Researcher: The target is alpha-ribazole phosphatase from Myroides, possibly a single domain of it: MRHTAVDVPTGVCYGQTDVPLLNGYTDEIKITKQRIPNDIDAIFSSPLRRCTFIAEEFNQFYSTDDRLLEMDFGAWEMQPWDEISKQSFDNWMSDIVNTSPPYGENLMTVQQRVTSFLDELRQQKYNKVLLITHGGPMRCMWNYLLNTPLENTFKIPVGYGEVLHFNLGETKKDDYIVEKM

The starting binder is a nanobody, numbered sequentially along its chain: DVQLVESGGGLVQPGGSLRLSCAASGRTSSIYVMGWFRQAPGKEREFVVAINRGGYTKDAVSLEGRFTISRDNAKNTVYLQINSLRPEDTAVYYCASAELDLGFLYDSRRLYDYWGQGTLVTVSS

Backbone model:
Amino acid sequence: MRHTAVDVPTGVCYGQTDVPLLNGYTDEIKITKQRIPNDIDAIFSSPLRRCTFIAEEFNQFYSTDDRLLEMDFGAWEMQPWDEISKQSFDNWMSDIVNTSPPYGENLMTVQQRVTSFLDELRQQKYNKVLLITHGGPMRCMWNYLLNTPLENTFKIPVGYGEVLHFNLGETKKDDYIVEKM
Amino acid sequence: DVQLVESGGGLVQPGGSLRLSCAASGRTSSIYVMGWFRQAPGKEREFVVAINRGGYTKDAVSLEGRFTISRDNAKNTVYLQINSLRPEDTAVYYCASAELDLGFLYDSRRLYDYWGQGTLVTVSS
Repeated sequence: MRHTAVDVPTGVCYGQTDVPLLNGYTDEIKITKQRIPNDIDAIFSSPLRRCTFIAEEFNQFYSTDDRLLEMDFGAWEMQPWDEISKQSFDNWMSDIVNTSPPYGENLMTVQQRVTSFLDELRQQKYNKVLLITHGGPMRCMWNYLLNTPLENTFKIPVGYGEVLHFNLGETKKDDYIVEKM
Repeated sequence: DVQLVESGGGLVQPGGSLRLSCAASGRTSSIYVMGWFRQAPGKEREFVVAINRGGYTKDAVSLEGRFTISRDNAKNTVYLQINSLRPEDTAVYYCASAELDLGFLYDSRRLYDYWGQGTLVTVSS
């Protein structure tokens, strides 16, 4: 599940900066909860408050995991996208997989930590797990499940409050997507 | 190779409503995001709203939900519904399209590869 909309000025980069949710997020979560089974064994959340505040609406224990954090945009965080150096931005856009913002993460690093999390989760004896995270990690979960090239990551649409229902089998070969909501 | 044509601009009274259209042609299969921007006299072009192929929308928080985007895939057309019009909404409204769904960049002009010529909306005071 991706967190709901955030209270950040239009056109501002925020990545791992701990930005707040928009007012009324509890009403948005009520709609999203209708898509989520009532019999969740475990909840894992990104440690950022825009995710943990949503986890708290489920009225059960949850754990945080840093591998569920959004991409770190480093020195670009809290700057308007249009005020970042055009040359630095265009260089990054030409190879998002291997190029990072200054002091930030590239897409390869995000994929590796999401993969590590899901590989570990597969070994657990849970029946149903809720993951509360961000758009970047959810796209990396698509890549994990379907073995898509990282260059195609940003062809995968992910909305605020979106739920991706998938099954982790005994091995990756047995994984499948159930529904994108 | 994408062409965008806006229509539906005009003169409206404060508190009124207006619906803008943007028809896309050419390589429309390459379009992943459609957006609306506006430029008031003496100001920079600013983000209004965008929609992706999945139907996810993002709007500018400062516009207080008065601007709604929708899409007709059969016509390769997006619409901008503007409600509760105010004099400060007077601007040229631009349609834009992007070949990448970079969800964190919807509100940046740098995401968008193709732009329309714009349509003028005037809200009389």

Modeller: Every structure and change in binding here is a computational prediction, and none is a measurement.

Researcher: The first step changes the binder's leucine 105 to lysine. In CDR3, that leucine rests against the target's Trp81 and Phe89. What happens?

Modeller: Predicted affinity decreases sharply, so the starting design remains the parent, the best design so far. The variant has no reliable binding position from which to read contacts. Leucine suits an aromatic surface, and lysine probably brings a charge that is costly to bury there.

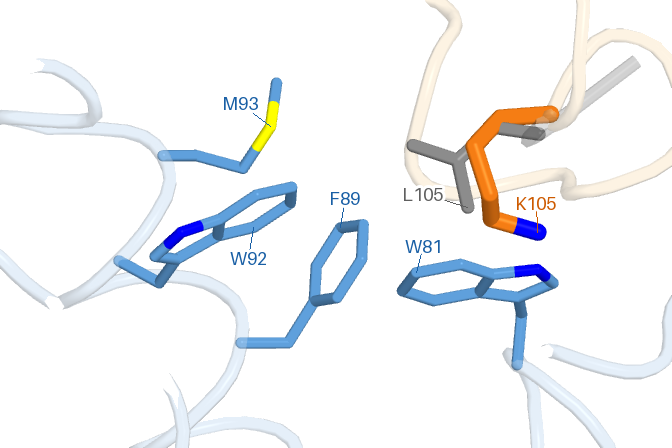
Leucine 105 to lysine beside the target's Trp81, Phe89, Trp92 and Met93, with the old side chain gray, the new one orange and target residues blue. These views use one predicted model apiece and draw its polar contacts as dashes; only those that persist from model to model count as bonds in the text.

Researcher: Next come lysine 58 to tyrosine in CDR2 and alanine 98 to glycine in CDR3. Neither original residue touches the target consistently.

Modeller: The pair is predicted to be harmless but no help, and the parent stays. Tyr58 now lies against the target's Tyr160, while Gly98 makes no lasting contact. The aromatic contact may be worth little, or the glycine may offset it.

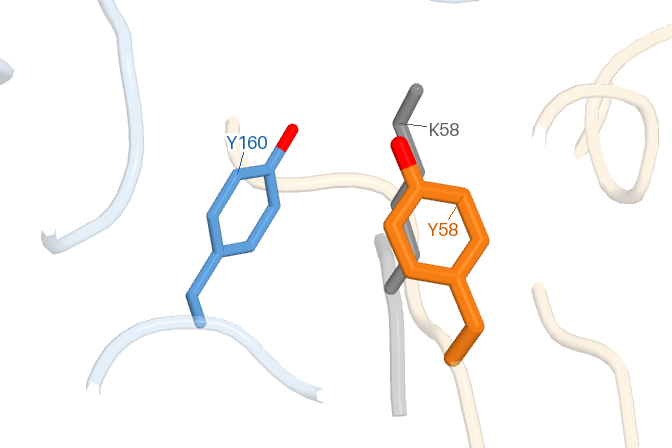
Lysine 58 to tyrosine, with the target's Tyr160.

Researcher: What about aspartate 101 to isoleucine? This CDR3 residue sits against the target's Pro157, and its backbone hydrogen-bonds to that of the target's Phe154.

Modeller: The modelled interaction gets weaker, and the change is dropped. The complex is too uncertain to assign contacts. Isoleucine could in principle make the same backbone bond, so I suspect its branched, nonpolar side chain fits the loop less well than a small polar one.

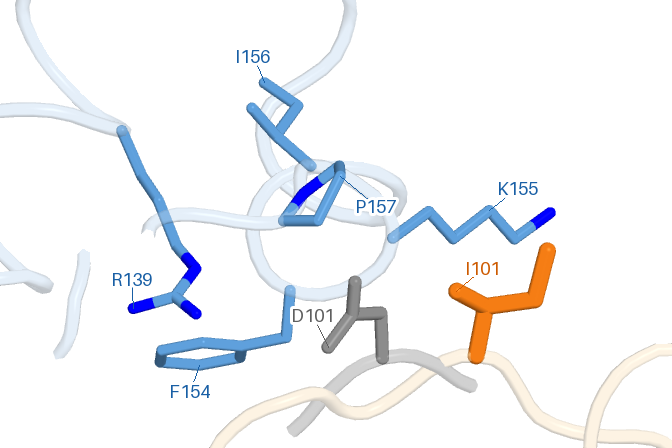
Aspartate 101 to isoleucine, with the target's Arg139, Phe154, Lys155, Ile156 and Pro157.

Researcher: Arg109 in CDR3 forms a salt bridge with the target's Asp82. How does arginine 109 to lysine fare?

Modeller: Predicted affinity holds about level, so arginine stays. Lysine keeps the positive charge but only grazes Asp82, which suggests that this salt bridge contributes little.

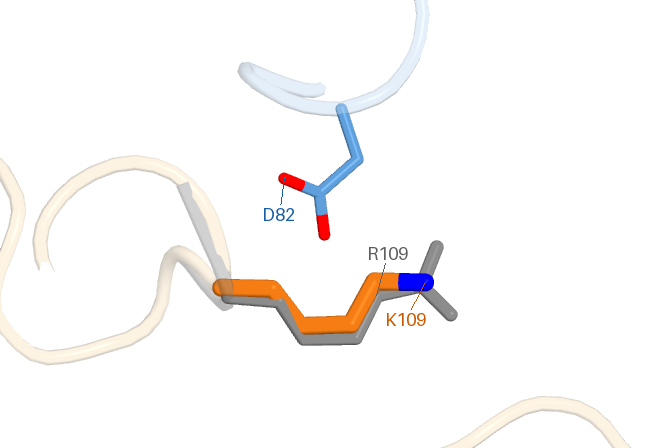
Arginine 109 to lysine, with the target's Asp82.

Researcher: Now tyrosine 56 to phenylalanine, together with serine 108 to tyrosine. Tyr56 in CDR2 lies on the target's Gly159 and Tyr160. Ser108 in CDR3 touches the target's Trp81 and hydrogen-bonds to its Asp82.

Modeller: This step is predicted to be harmful and is set aside. No dependable arrangement of the complex emerges. A large ring at 108 may crowd a spot where a small hydroxyl reaches Asp82, but position 56 loses its hydroxyl too, so either change could be responsible.

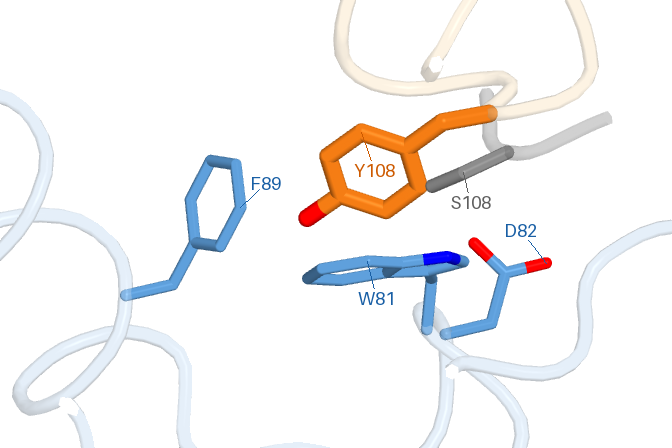
Serine 108 to tyrosine, with the target's Trp81, Asp82 and Phe89.

Researcher: Take leucine 105 to methionine with arginine 110 to leucine. Leu105 has its contacts with the target's Trp81 and Phe89. Arg110, also in CDR3, hydrogen-bonds to the target's backbone at Trp81, Asp82 and Ile84, and leans on Asp82, Lys86 and Phe89.

Modeller: Predicted affinity decreases, leaving the parent in place, and the binder's placement becomes uncertain. Arginine can donate hydrogen bonds to several backbone carbonyls at once, which a leucine side chain cannot do. That loss is a plausible cause, though I can't separate it from the methionine's effect.

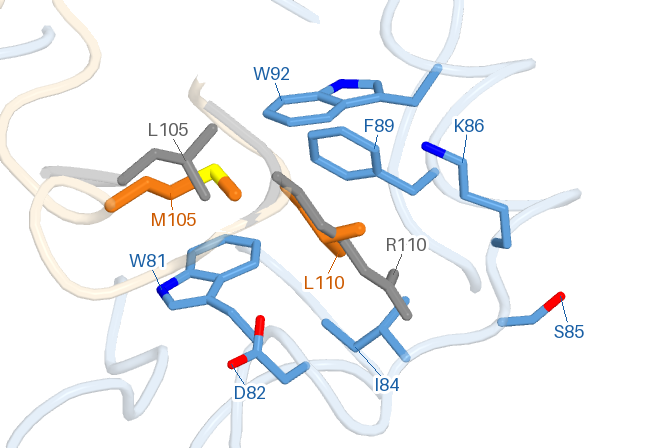
Arginine 110 to leucine and leucine 105 to methionine, with the target's Trp81, Asp82, Ile84, Ser85, Lys86, Phe89 and Trp92.

Researcher: And glycine 103 to aspartate? That CDR3 glycine just brushes the target's Arg139.

Modeller: The modelled interaction gets stronger, and this design becomes the parent. Asp103 forms a salt bridge with the target's Arg2, and the binder's Arg109 gains a backbone hydrogen bond to the target's Asp82. The likely benefit is a negative charge placed near target arginines, where glycine had no side chain to offer.

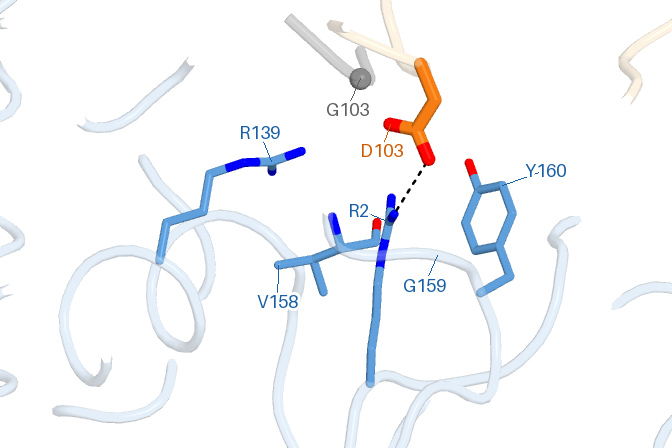
Glycine 103 to aspartate, with the target's Arg2, Arg139, Val158, Gly159 and Tyr160.

Researcher: On that parent, what does leucine 102 to threonine do? This CDR3 leucine contacts the target's Met93 and Phe154.

Modeller: It leaves predicted affinity about the same and isn't carried forward. Thr102 loses Met93 but still touches Phe154 and hydrogen-bonds to its backbone. The binder's Asp103 also gains a salt bridge with the target's Arg139. These polar contacts may simply make up for the lost hydrophobic surface.

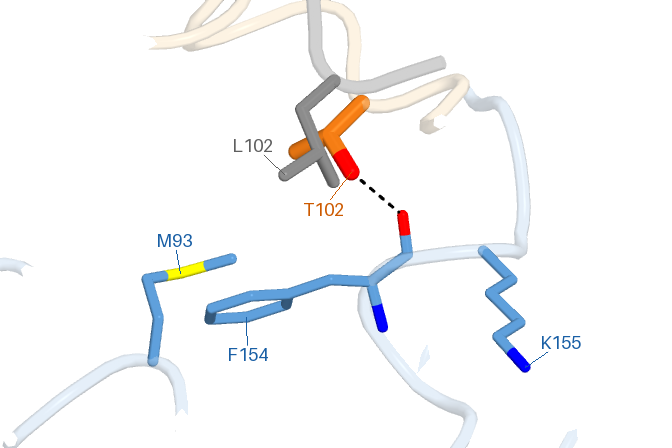
Leucine 102 to threonine, with the target's Met93, Phe154 and Lys155.

Researcher: Then leucine 100 to isoleucine, at a CDR3 position that only skims the target's Met93.

Modeller: The swap is predicted to be harmless, with no gain, so leucine stays. Ile100 makes no consistent contact, and there was probably little to lose. The bridge from the binder's Asp103 to the target's Arg139 appears again, with no evident benefit.

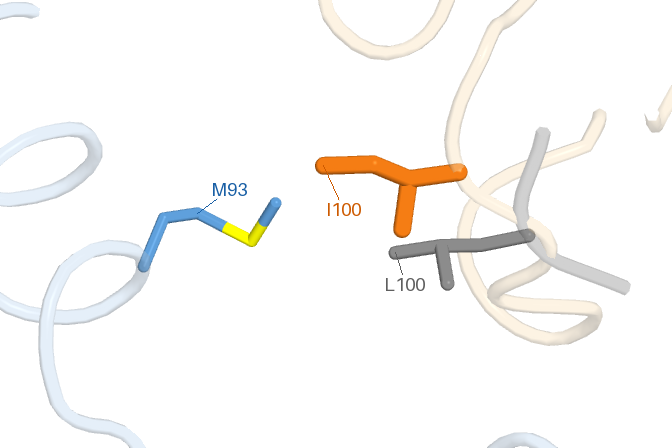
Leucine 100 to isoleucine, with the target's Met93.

Researcher: How about leucine 105 to tyrosine, where the leucine meets the target's Trp81 and Phe89?

Modeller: Predicted affinity decreases, and the parent keeps its leucine. Tyr105 touches the same aromatic residues, but the binder's Arg109 loses its packing and backbone hydrogen bond with the target's Asp82. The larger ring may push that stretch of CDR3 out of position.

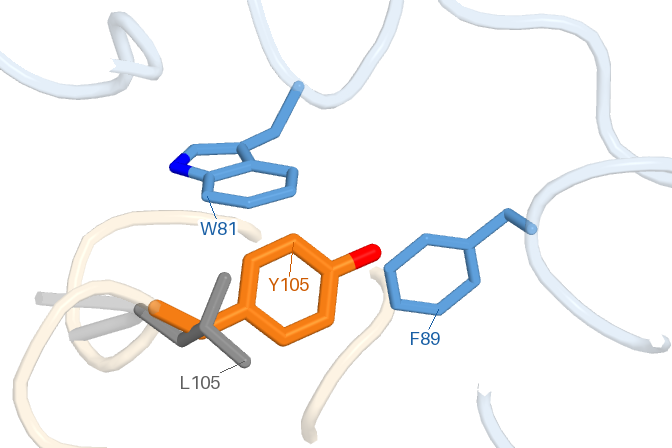
Leucine 105 to tyrosine, with the target's Trp81 and Phe89.

Researcher: This step is aspartate 101 to asparagine. In the present parent, Asp101 only lightly touches the target's Arg139, Phe154 and Pro157.

Modeller: The modelled interaction is essentially unchanged, and so is the parent. Asn101 still grazes Phe154 and Pro157, and the binder's Asp103 again pairs with Arg139. Taken with the isoleucine result on the earlier parent, this suggests that shape or polarity matters more than charge at 101.

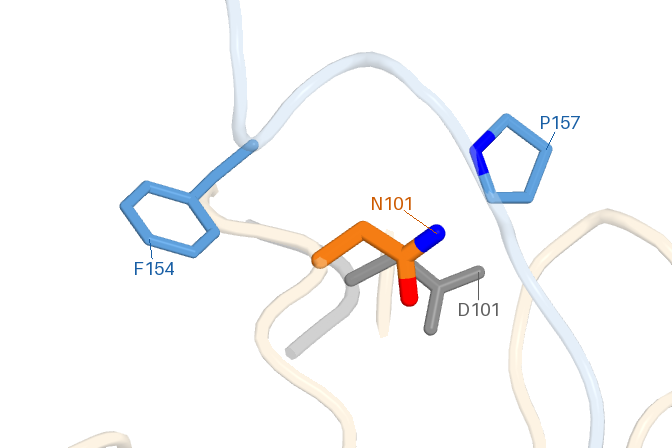
Aspartate 101 to asparagine, with the target's Phe154 and Pro157.

Researcher: Now phenylalanine 104 to isoleucine, along with leucine 105 to tyrosine. Phe104 in CDR3 nestles against the target's Trp81 and Trp92, with a backbone hydrogen bond to Trp81. Leu105 lies on Trp81 and Phe89.

Modeller: Together they are predicted to be harmful, and neither is kept. Ile104 retains the hydrogen bond and touches the target's Tyr14, Phe73 and Trp81, while Tyr105 meets Trp81 and Trp92. The binder's Tyr32 picks up the target's Lys155, but Arg109 loses the same Asp82 contacts as before. Tyr105 alone already lowers predicted affinity, so this says little about isoleucine at 104.

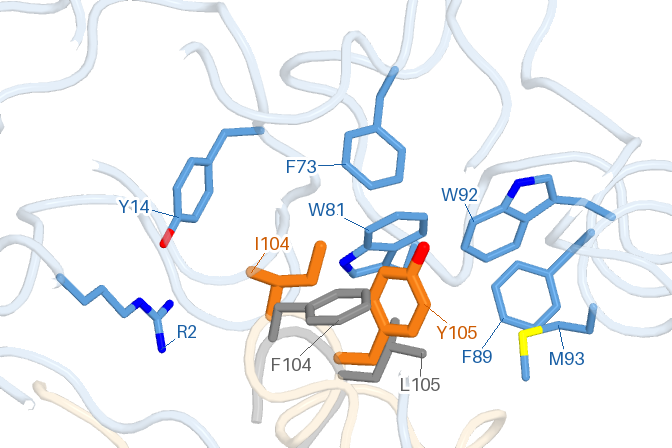
Phenylalanine 104 to isoleucine and leucine 105 to tyrosine, with the target's Arg2, Tyr14, Phe73, Trp81, Phe89, Trp92 and Met93.

Researcher: What of tyrosine 56 to serine with leucine 105 to glutamate? Tyr56 rests on the target's Tyr160, and Leu105 on its Trp81 and Phe89.

Modeller: The modelled interaction gets much weaker, with no trustworthy placement of the binder, and the parent stands. Serine removes an aromatic contact, and glutamate puts a charge against a hydrophobic surface. The resemblance to the lysine result points toward position 105, but both changes may contribute.

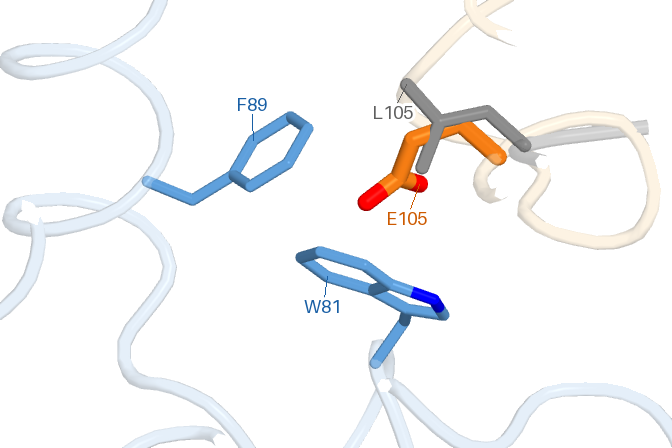
Leucine 105 to glutamate, with the target's Trp81 and Phe89.

Researcher: Next is tyrosine 32 to leucine in CDR1. Tyr32 touches the target's Lys155 in the starting design but has no regular contact in this parent.

Modeller: Predicted affinity increases, making this the new parent. Leu32 has no regular contact with the target either, so the contacts don't explain the gain.

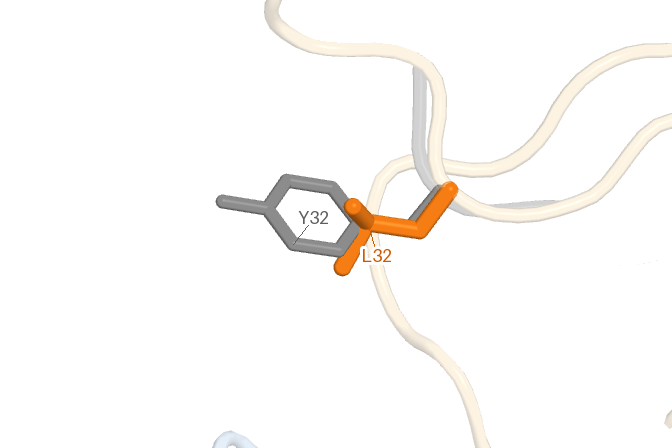
Tyrosine 32 to leucine, with no target residue close enough to be drawn.

Researcher: Consider aspartate 107 to glycine and serine 108 to threonine, both in CDR3. Asp107 sits against the target's Thr10 and Gly11 and hydrogen-bonds to the Gly11 backbone. Ser108 touches the target's Trp81 and hydrogen-bonds to its Asp82.

Modeller: The combination is predicted to be helpful, and both changes enter the parent. Gly107 only brushes Thr10, Gly11 and Asp82, while Thr108 preserves the serine's contacts. Elsewhere in the binder, Arg109 loses its packing on Asp82, but Tyr56 gains contact with the target's Gly159 and a hydrogen bond to the backbone of its Tyr160. The binder's Lys58 also hydrogen-bonds to Tyr160. The nanobody may settle so that CDR2 engages more closely, though neither change can be credited alone.

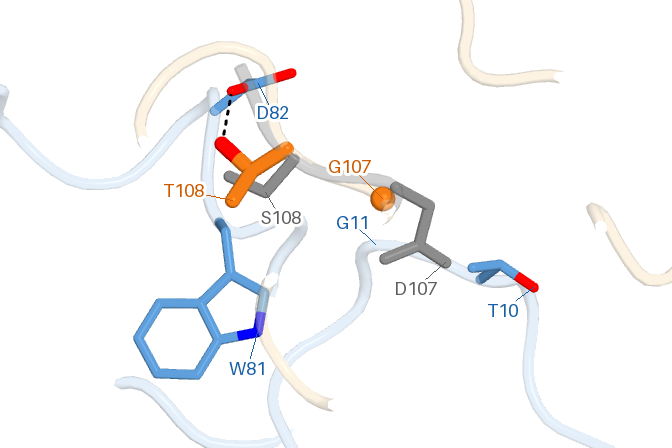
Aspartate 107 to glycine and serine 108 to threonine, with the target's Thr10, Gly11, Trp81 and Asp82.

Researcher: And leucine 102 to arginine? In this parent, the leucine lies against the target's Phe154.

Modeller: The modelled interaction gets weaker, so leucine is retained. Arg102 touches the target's Met93 as well as Phe154, and the binder's Phe104 gains contact with the target's Trp92. Since neutral threonine is tolerated on an earlier parent, the trouble may be a long, positive side chain on a hydrophobic patch near the target's Arg139.

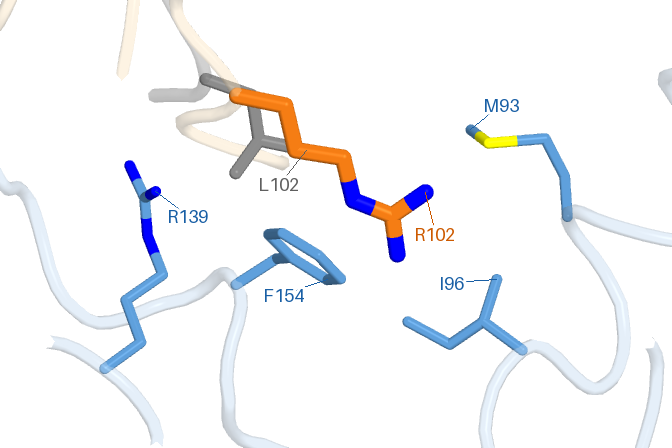
Leucine 102 to arginine, with the target's Met93, Ile96, Arg139 and Phe154.

Researcher: Which design comes out best overall?

Modeller: The one combining glycine 103 to aspartate, tyrosine 32 to leucine, aspartate 107 to glycine and serine 108 to threonine. Its predicted affinity increases greatly over the start, although confidence in its interface is only moderate.

Its sequence is: DVQLVESGGGLVQPGGSLRLSCAASGRTSSILVMGWFRQAPGKEREFVVAINRGGYTKDAVSLEGRFTISRDNAKNTVYLQINSLRPEDTAVYYCASAELDLDFLYGTRRLYDYWGQGTLVTVSS

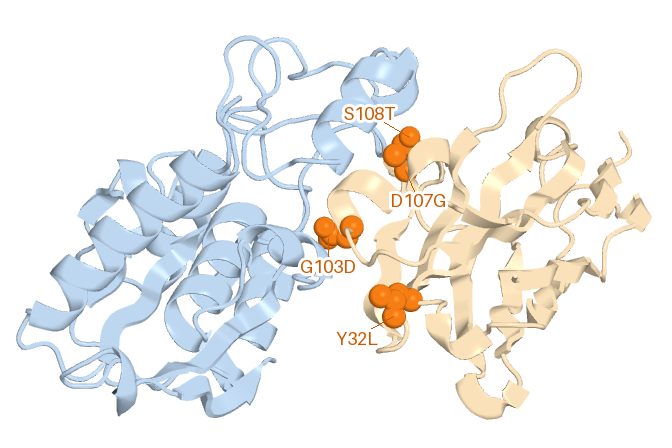
The whole final complex, with the target pale blue, the binder pale orange and the side chains that differ from the start as orange spheres.

Researcher: So what does this target want from a binder?

Modeller: The predictions favor a CDR3 that covers hydrophobic surface and makes polar contacts around it. The binder's Phe104 lies on the target's Trp81 and Phe154, and Leu105 on its Trp81, Phe89 and Met93. Leucine at 105 is the clearest preference, since every design replacing it has lower predicted affinity.

Around that core, they favor aspartate at binder position 103, facing the target's Arg2, and a small hydroxyl side chain at 108 for the target's Asp82, with glycine at 107 accompanying Thr108. The binder's Arg110 holds the target's backbone at Trp81, Asp82, Ile84 and Ser85, and its Tyr56 and Lys58 engage the target's Tyr160. Arg110 and Tyr56 look worth keeping, though each is changed only alongside another residue. The binder's Phe47, Asp59 and Val61 meet the target's Thr10 but go untested, and Leu32 is favored for no visible reason.

Conservative swaps are tolerated at binder positions 100, 101 and 109. The predictions argue against charge or a bulky ring at 105, isoleucine at 101, arginine at 102 and, less certainly, a large side chain at 108.